Researcher: How does an antibody grip a mostly helical surface where charged side chains, which are costly to take out of water, lie among hydrophobic ones? That is the problem posed by this bacterial HEAT repeat domain-containing protein.

The target is: MRRAVTEGLRIWTSRDYFKQHPEIAVQLLSKLNDDESEYVRKSVGNALKDISKKHEKLVINELEQWDLSKKTINQVYKYAMKYIQKKGGHAL

The starting Fv is: VH: QVQLVQSGAEVKKPGASVKVSCKAFGYTFTGHYMHWVRQAPGQGLEWVGWIVPNSGITRYAQKFQGRVTMTRDTSISTAYMELSRLRSDDTAVYYCARLNPELGGAAFAYWGQGTMVTVSS VL: DIQMTQSPSSVSASVGDRVTIACQASQSIGNNLNWYQQRPGKAPQLLIYKASTLASGVPSRFSGSGSGTDFTLTINSLQPEDFATYYCQQKYLSTRTFGGGTKLEIK

Structure prediction before any mutation:
């Protein structure tokens, strides 16, 4: 069930509605950042990464609220940051 | 019991640099962004930037680009903010601050006690 | 960037009065607005988050309202300890921006 929601959200990030309302997609995805399923967590992270390509500030602002001390959340965070980290290599 | 304890007051001459520290207690230091906010005497609050302690990634307000450097030492749970080429209008109290993820809304729930930096000739 | 305008810049009121402080965003920010109280010589303290939610330990005489661009902090029965400066702060899409502050003087 949660997989279908995250896969739907990943597909929907390319749809006109979510392109117009990426903040809604980010909020929905963030609720799943500590999901028990590793598959769900990977899907959430990759969806956030895809959104960050055009909406970097929105995704960064959401990620800064996350508790990265939890391994599950940190895993999603690492996926979500992949594009931003490549782009911002100076922060290394 | 989250607590942020900052280094003591500093007096500097124009053109010098200052490095303020913020030691974190009561939580996993690498798990949360650390923000810096300053307040000139009699003035409002001004966001300076943040650092991700785990990765060292930083973001600064445009006003401070090129003069501010934020770092951390994860072995002692301490964040640092260094401001260079100081001017008299950098005289301010500098705060470290952290969000509480449980609240949402990206609110600064935890603040250090502040570090007064005075820049005088 | 989103600019935050607070009004008034200062207000003088008596104990027991109702005081209203306004904060206006230059564009819609939904409910992404926080309020802070700063007593003299102290660090700011979170008062309200998400426009209307009271932080833990904040007295019920404080309330927040609004969404979009116009926000209000209300103190319904002003107490002597409410002498402070109040700041709004937006957190929506960009770096954080604080309002200029409202100094509340109690007479």
């Amino acid at each position: 069930m949660r997989r279908a929601v995250t896969e739907g959200l990943r597909i929907w990030t390319s749809r006109d509605y979510f392109k117009q309302h990426p903040e809604i997609a980010v909020q929905l995805l963030s609720k799943l950042n500590d999901d028990e399923s590793e598959y769900v967590r990977k899907s959430v992270g990759n969806a956030l990464k895809d959104i960050s390509k055009k909406h970097e500030k929105l995704v960064i602002n959401e990620l800064e609220q996350w508790d990265l001390s939890k391994k599950t959340i940190n895993q999603v965070y690492k996926y979500a940051m992949k594009y931003i980290q490549k782009k911002g290599g100076h922060a290394l | 019991q989250v607590q942020l304890v900052q280094s003591g007051a500093e007096v500097k001459k124009p053109g010098a640099s200052v490095k303020v520290s913020c030691k974190a207690f009561g939580y996993t230091f690498t798990g949360h962004y650390m923000h810096w906010v300053r307040q000139a005497p009699g003035q409002g609050l001004e966001w300076v930037g943040w650092i991700v302690p785990n990765s060292g990634i930083t973001r600064y307000a445009q006003k401070f680009q090129g003069r501010v450097t934020m770092t951390r030492d994860t072995s002692i749970s301490t964040a640092y903010m260094e401001l260079s080429r100081l001017r008299s209008d950098d005289t301010a109290v500098y705060y470290c601050a952290r969000l509480n993820p449980e609240l949402g809304g990206a609110a600064f729930a935890y603040w250090g006690q502040g570090t007064m930096v005075t820049v005088s000739s | 960037d989103i600019q935050m305008t607070q009004s008034p810049s200062s207000v003088s009121a008596s104990v027991g009065d109702r005081v209203t402080i306004a904060c206006q965003a230059s564009q819609s920010i939904g409910n992404n607005l926080n309020w802070y109280q700063q007593r003299p010589g102290k660090a700011p303290q979170l008062l309200i988050y998400k426009a209307s939610t009271l932080a833990s330990g904040v007295p019920s005489r404080f309330s927040g309202s609004g969404s979009g661009t116009d926000f209000t902090l209300t103190i319904n029965s002003l107490q002597p300890e409410d002498f402070a400066t109040y700041y709004c702060q937006q957190k929506y899409l960009s770096t954080r921006t604080f309002g200029g502050g409202t100094k509340l003087e109690i007479k």

Modeller: All structures and binding changes here are computed, with no measurement to confirm them. Numbering is sequential along each chain. Binder residues are marked heavy or light; the rest are the target's.

Researcher: The first trial pairs heavy I57F with light L93G. The isoleucine rests on Q85; the leucine touches L58, and its backbone hydrogen-bonds to N61. Does this tend to improve or spoil binding?

Modeller: Neither, by prediction, so the start remains the current lead. The phenylalanine reaches M81, I84, G88 and G89, while the glycine only grazes N61. Gain and loss may cancel.

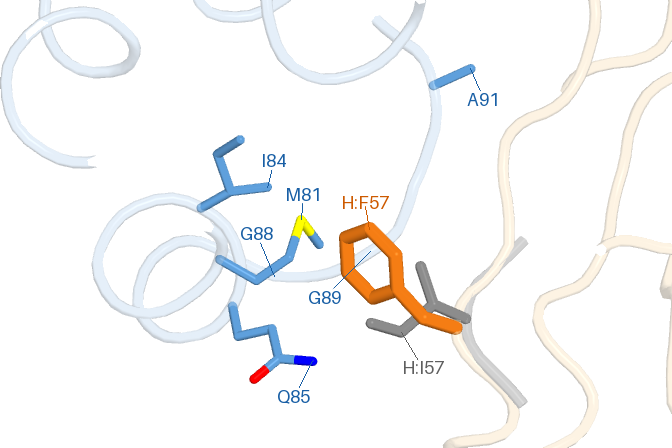
Heavy I57F near M81, I84 and Q85, with the old side chain gray, the new orange and target residues blue. Each close-up shows one of several predicted models, with close polar atoms joined by dashes; the text follows the consensus of the predictions, so the two can differ.

Researcher: Heavy G31 shares a backbone hydrogen bond with L68. Is binding diminished by heavy G31Y?

Modeller: Yes, predicted binding falls sharply. No reliable pose emerges, so contacts cannot explain why.

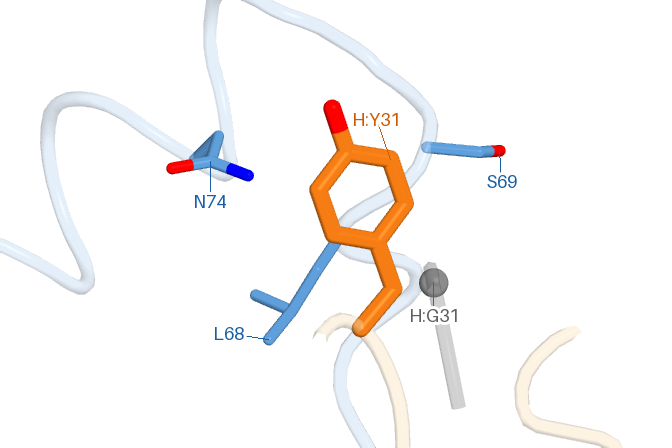
Heavy G31Y beside L68, S69 and N74.

Researcher: Heavy R59 forms a salt bridge with E56, and light S94 brushes K57 and N61. Would heavy R59Y with light S94K outcompete the current lead?

Modeller: No, it is expected to lose badly. Its placement is uncertain. Tyrosine cannot keep the salt bridge and lysine might repel K57, but either mutation could be responsible.

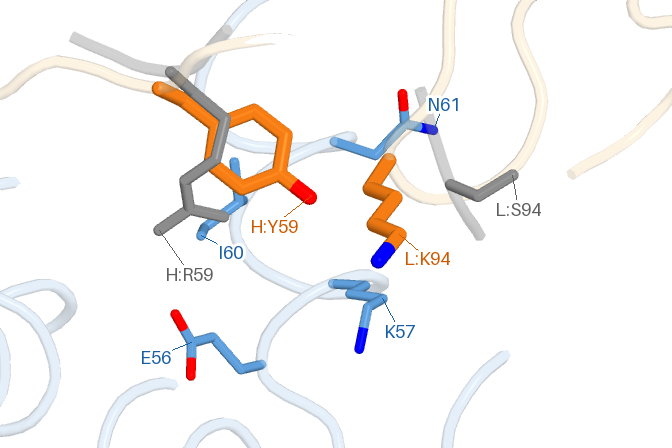
Heavy R59Y and light S94K with E56, K57, I60 and N61.

Researcher: Heavy G31T with heavy P101Y replaces the glycine bonded to L68 and a proline lying against Q65 and D67. Does that help or hurt?

Modeller: It hurts predicted binding greatly. Without a trustworthy structure, the cause stays open.

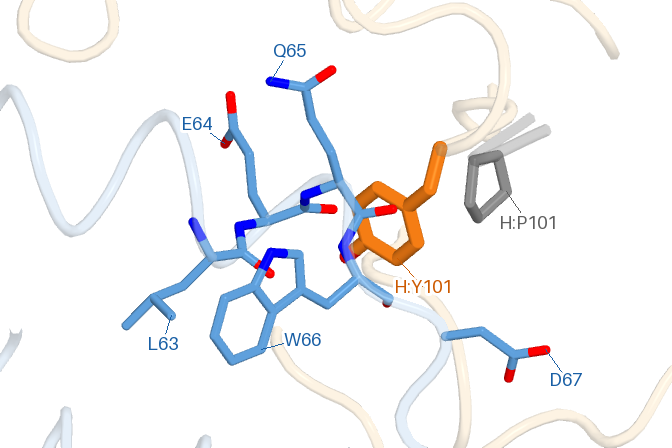
Heavy P101Y, overlaid on the earlier design's pose, near Q65, W66 and D67.

Researcher: Light T95 has no lasting target contact. Is binding diminished by light T95D?

Modeller: No, it is predicted to be enhanced, and this becomes the current lead. The aspartate also lacks a steady partner in this model, so direct contacts do not explain the gain.

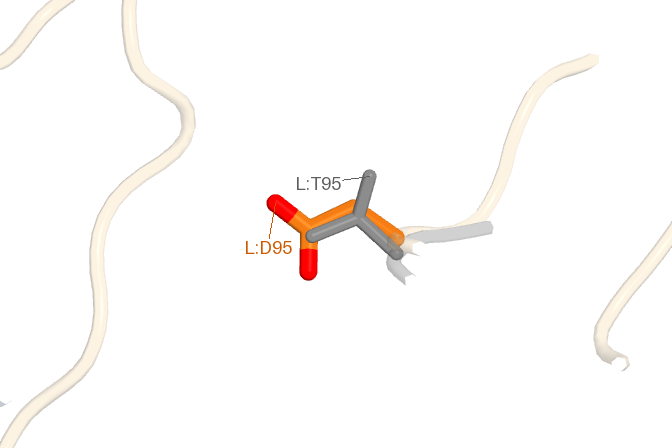
Light T95D, with no target residue close enough to draw.

Researcher: Heavy Y33 touches E64 and Y77, hydrogen-bonding to the latter. Would heavy Y33F outcompete the current lead?

Modeller: Plausibly not; they are computed to be evenly matched, so tyrosine stays. Phenylalanine sits against L63 and E64, and that packing may offset the lost hydrogen bond.

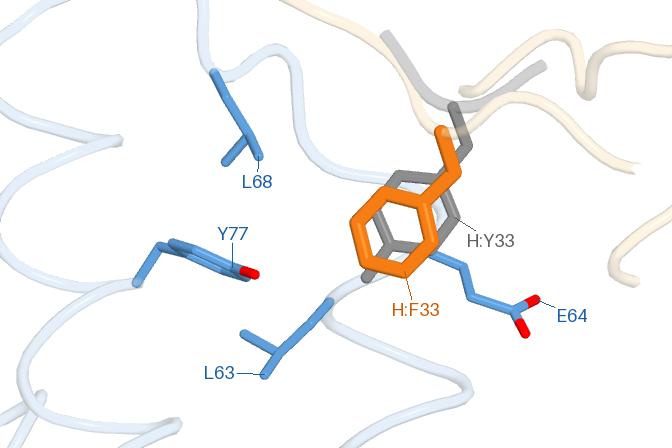
Heavy Y33F among L63, E64, L68 and Y77.

Researcher: Now heavy Y33F comes with heavy P101I. In the current lead, the tyrosine meets E64 and Y77, and the proline W66 and D67. Does the pair improve or spoil binding?

Modeller: It improves modelled binding, and both mutations carry forward. Phenylalanine contacts I60, L63, E64 and Y77; isoleucine covers Q65 and D67. Heavy H35 replaces heavy W50 in hydrogen-bonding to E64, and heavy S55 gains a bond to Y77. Since heavy Y33F alone is neutral, the isoleucine probably drives the gain, by itself or with the phenylalanine.

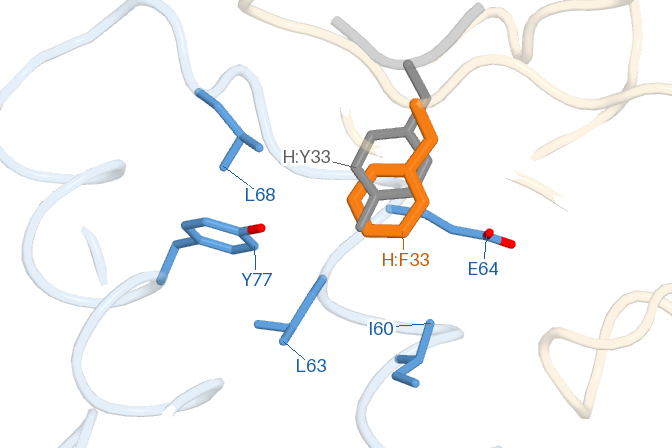
Heavy Y33F with I60, L63, E64 and Y77.

Researcher: Heavy I101Q replaces that isoleucine on Q65 and D67. Is binding diminished?

Modeller: Yes, in the prediction. Glutamine keeps only Q65, which suggests that a branched hydrophobic side chain fits here better than a flexible polar one.

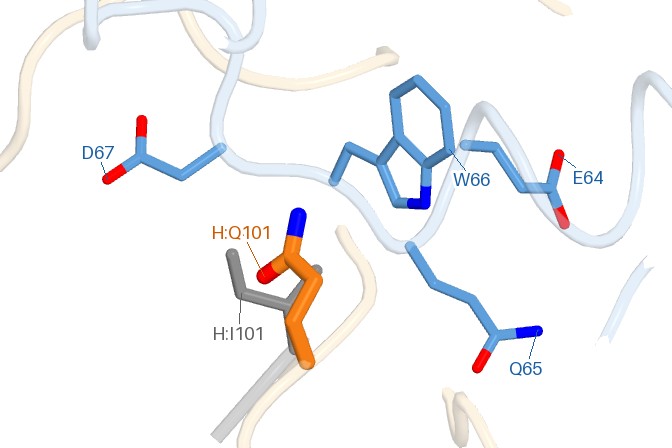
Heavy I101Q beside Q65, W66 and D67.

Researcher: Heavy G31 bonds to the L68 backbone, and heavy F33 contacts I60, L63, E64 and Y77. Would heavy G31A with heavy F33Y outcompete the current lead?

Modeller: No, it is predicted to lose by a wide margin. Alanine keeps the backbone bond and touches L68 and S69. Tyrosine regains its bond to Y77, while heavy S55 loses its own. These modest shifts neither explain so large a drop nor single out one mutation.

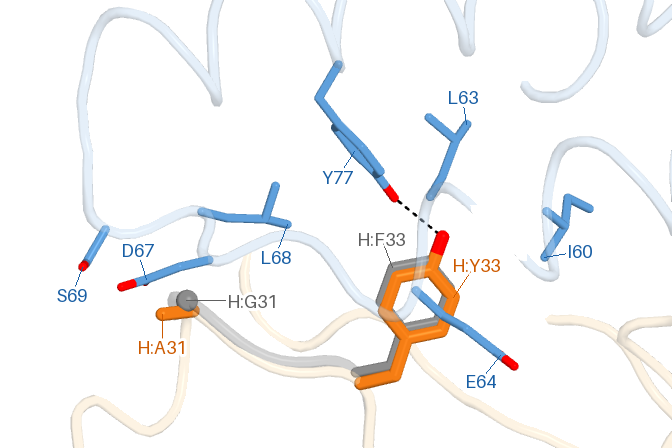
Heavy F33Y and heavy G31A with E64, L68, S69 and Y77.

Researcher: Light Y92 lies against E23 and L58, hydrogen-bonding to E23 and, through its backbone, to N61. Does light Y92K improve or spoil binding?

Modeller: It is modelled as doing neither, and is not kept. Only the backbone bond survives, so the ring's contacts seem dispensable, at least with lysine in its place.

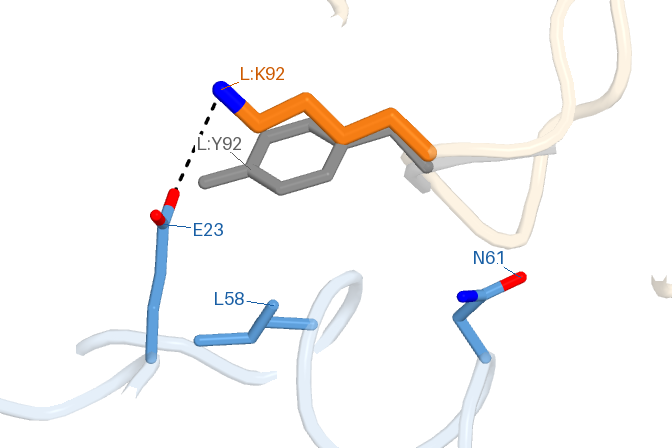
Light Y92K near E23, L58 and N61.

Researcher: Heavy S55G removes the hydroxyl bonded to Y77. Is binding diminished?

Modeller: No, predicted binding is about the same, and the current lead stands. Glycine makes no stable contact. Perhaps water replaces the lost bond at little cost.

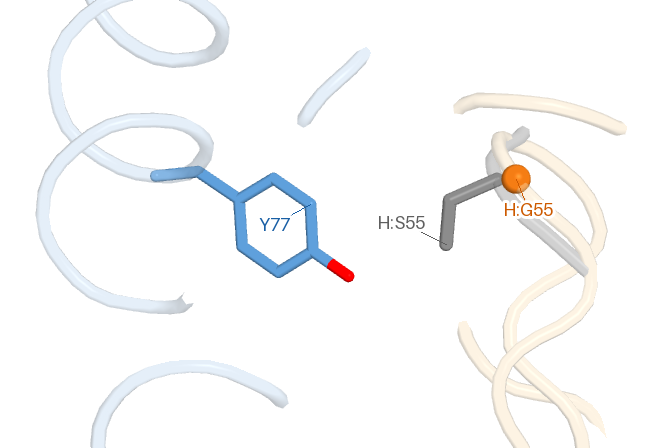
Heavy S55G beside Y77.

Researcher: Heavy I101 covers Q65 and D67, and light L93 leans on K57 and L58. Would heavy I101P with light L93Y outcompete the current lead?

Modeller: No, it is expected to lose. Tyrosine keeps both of leucine's partners, whereas proline hardly reaches Q65. That points toward the proline, though the two mutations are not separated.

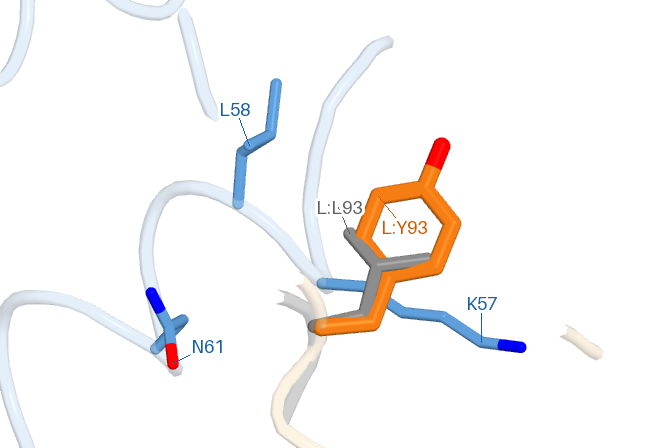
Light L93Y with K57, L58 and N61.

Researcher: Heavy S55W replaces the serine bonded to Y77. Does it tend to improve or spoil binding?

Modeller: It spoils predicted binding. Tryptophan lies against Y77 and K78 without the hydrogen bond. Since glycine is tolerated, bulk is the likelier problem.

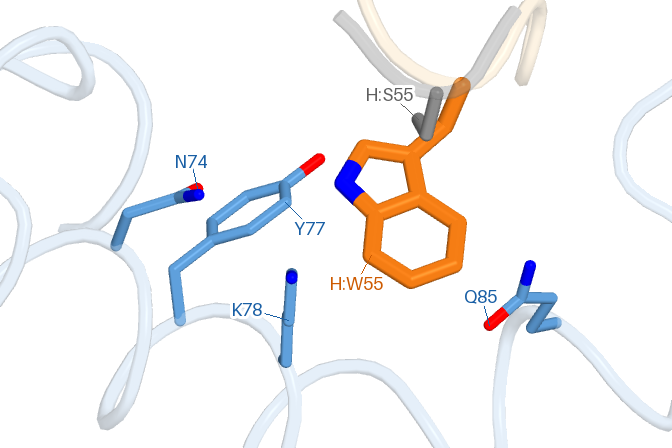
Heavy S55W near N74, Y77, K78 and Q85.

Researcher: Light Y92 contacts E23, L58 and N61. Light S94 now shares a backbone hydrogen bond with K57 and nestles against I60 and N61. Is binding diminished by light Y92F with light S94K?

Modeller: Yes, severely, as computed. Phenylalanine touches only N61, lysine finds no steady partner, and heavy H35 loses its bond to E64. Both trials containing light S94K fare very poorly, so a long cation probably fits badly near K57, although neither isolates it.

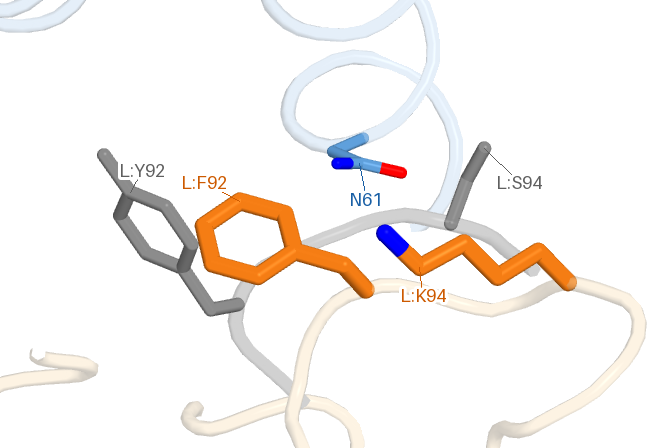
Light Y92F and light S94K near N61, with the old binder overlaid on the new pose.

Researcher: Heavy G31 still bonds to the L68 backbone. Would heavy G31Y, made in this background, outcompete the current lead?

Modeller: Yes, it is predicted to, and it is kept. Tyrosine settles against L68 and S69, and that packing may outweigh the lost backbone bond. Heavy T28 leaves S69, and heavy F33 and heavy S55 leave Y77. The same mutation is very harmful in the starting design, so the intervening mutations may let the binder sit in a way that accommodates the ring.

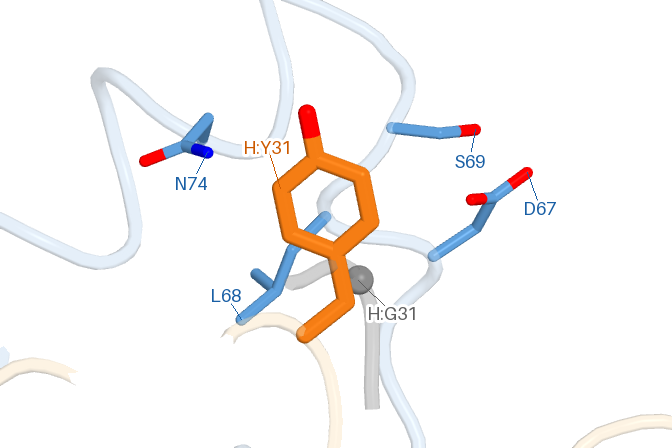
Heavy G31Y with D67, L68, S69 and N74.

Researcher: Heavy R59 pairs with E56 but now also lies near the like charge of K87. Does heavy R59N improve or spoil binding?

Modeller: It spoils modelled binding badly. Asparagine holds no lasting contact, so the salt bridge apparently matters more than any repulsion relieved.

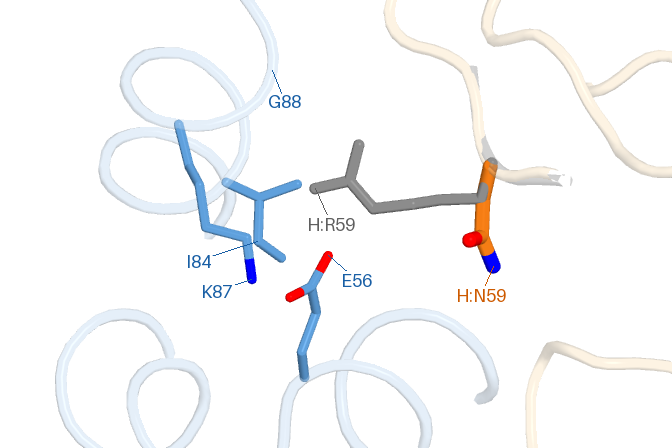
Heavy R59N near E56, I84, K87 and G88.

Researcher: Which design is best overall?

Modeller: The one carrying heavy G31Y, heavy Y33F, heavy P101I and light T95D. It is predicted to bind far better than the start, with a confidently modelled interface. Here light D95 forms a salt bridge with K57, a possible reason for its benefit.

Its sequence is: VH: QVQLVQSGAEVKKPGASVKVSCKAFGYTFTYHFMHWVRQAPGQGLEWVGWIVPNSGITRYAQKFQGRVTMTRDTSISTAYMELSRLRSDDTAVYYCARLNIELGGAAFAYWGQGTMVTVSS VL: DIQMTQSPSSVSASVGDRVTIACQASQSIGNNLNWYQQRPGKAPQLLIYKASTLASGVPSRFSGSGSGTDFTLTINSLQPEDFATYYCQQKYLSDRTFGGGTKLEIK

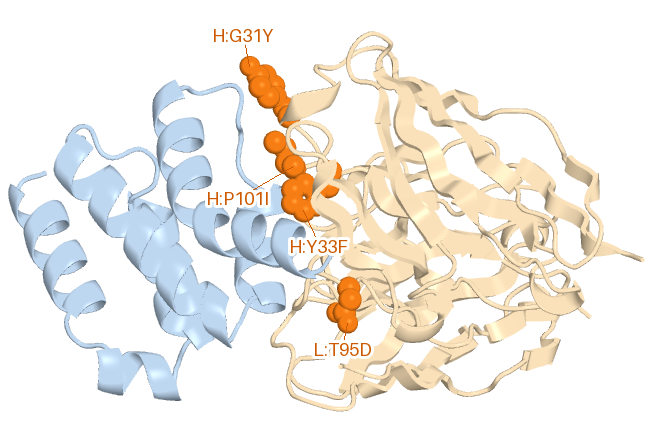
The final complex, with the target pale blue, the binder pale orange and side chains that differ from the start as orange spheres.

Researcher: What does this target want from a binder?

Modeller: The predictions favor complementary charges: heavy R59 against E56, light D95 near K57 and, though never varied, light R96 against E64. They favor hydrophobic packing from heavy F33 on I60 and E64 together with heavy I101 on Q65 and D67. With those in place, they favor tyrosine at heavy 31, against L68 and S69. Light 91, 92 and 94 hold N61 and K57 through backbone hydrogen bonds, and light 94 is probably best kept small.

They disfavor losing the arginine at heavy 59, tryptophan at heavy 55, glutamine and probably proline at heavy 101, and probably lysine at light 94. Changes at heavy 31 call for caution, because the predicted effect depends on the rest of the binder.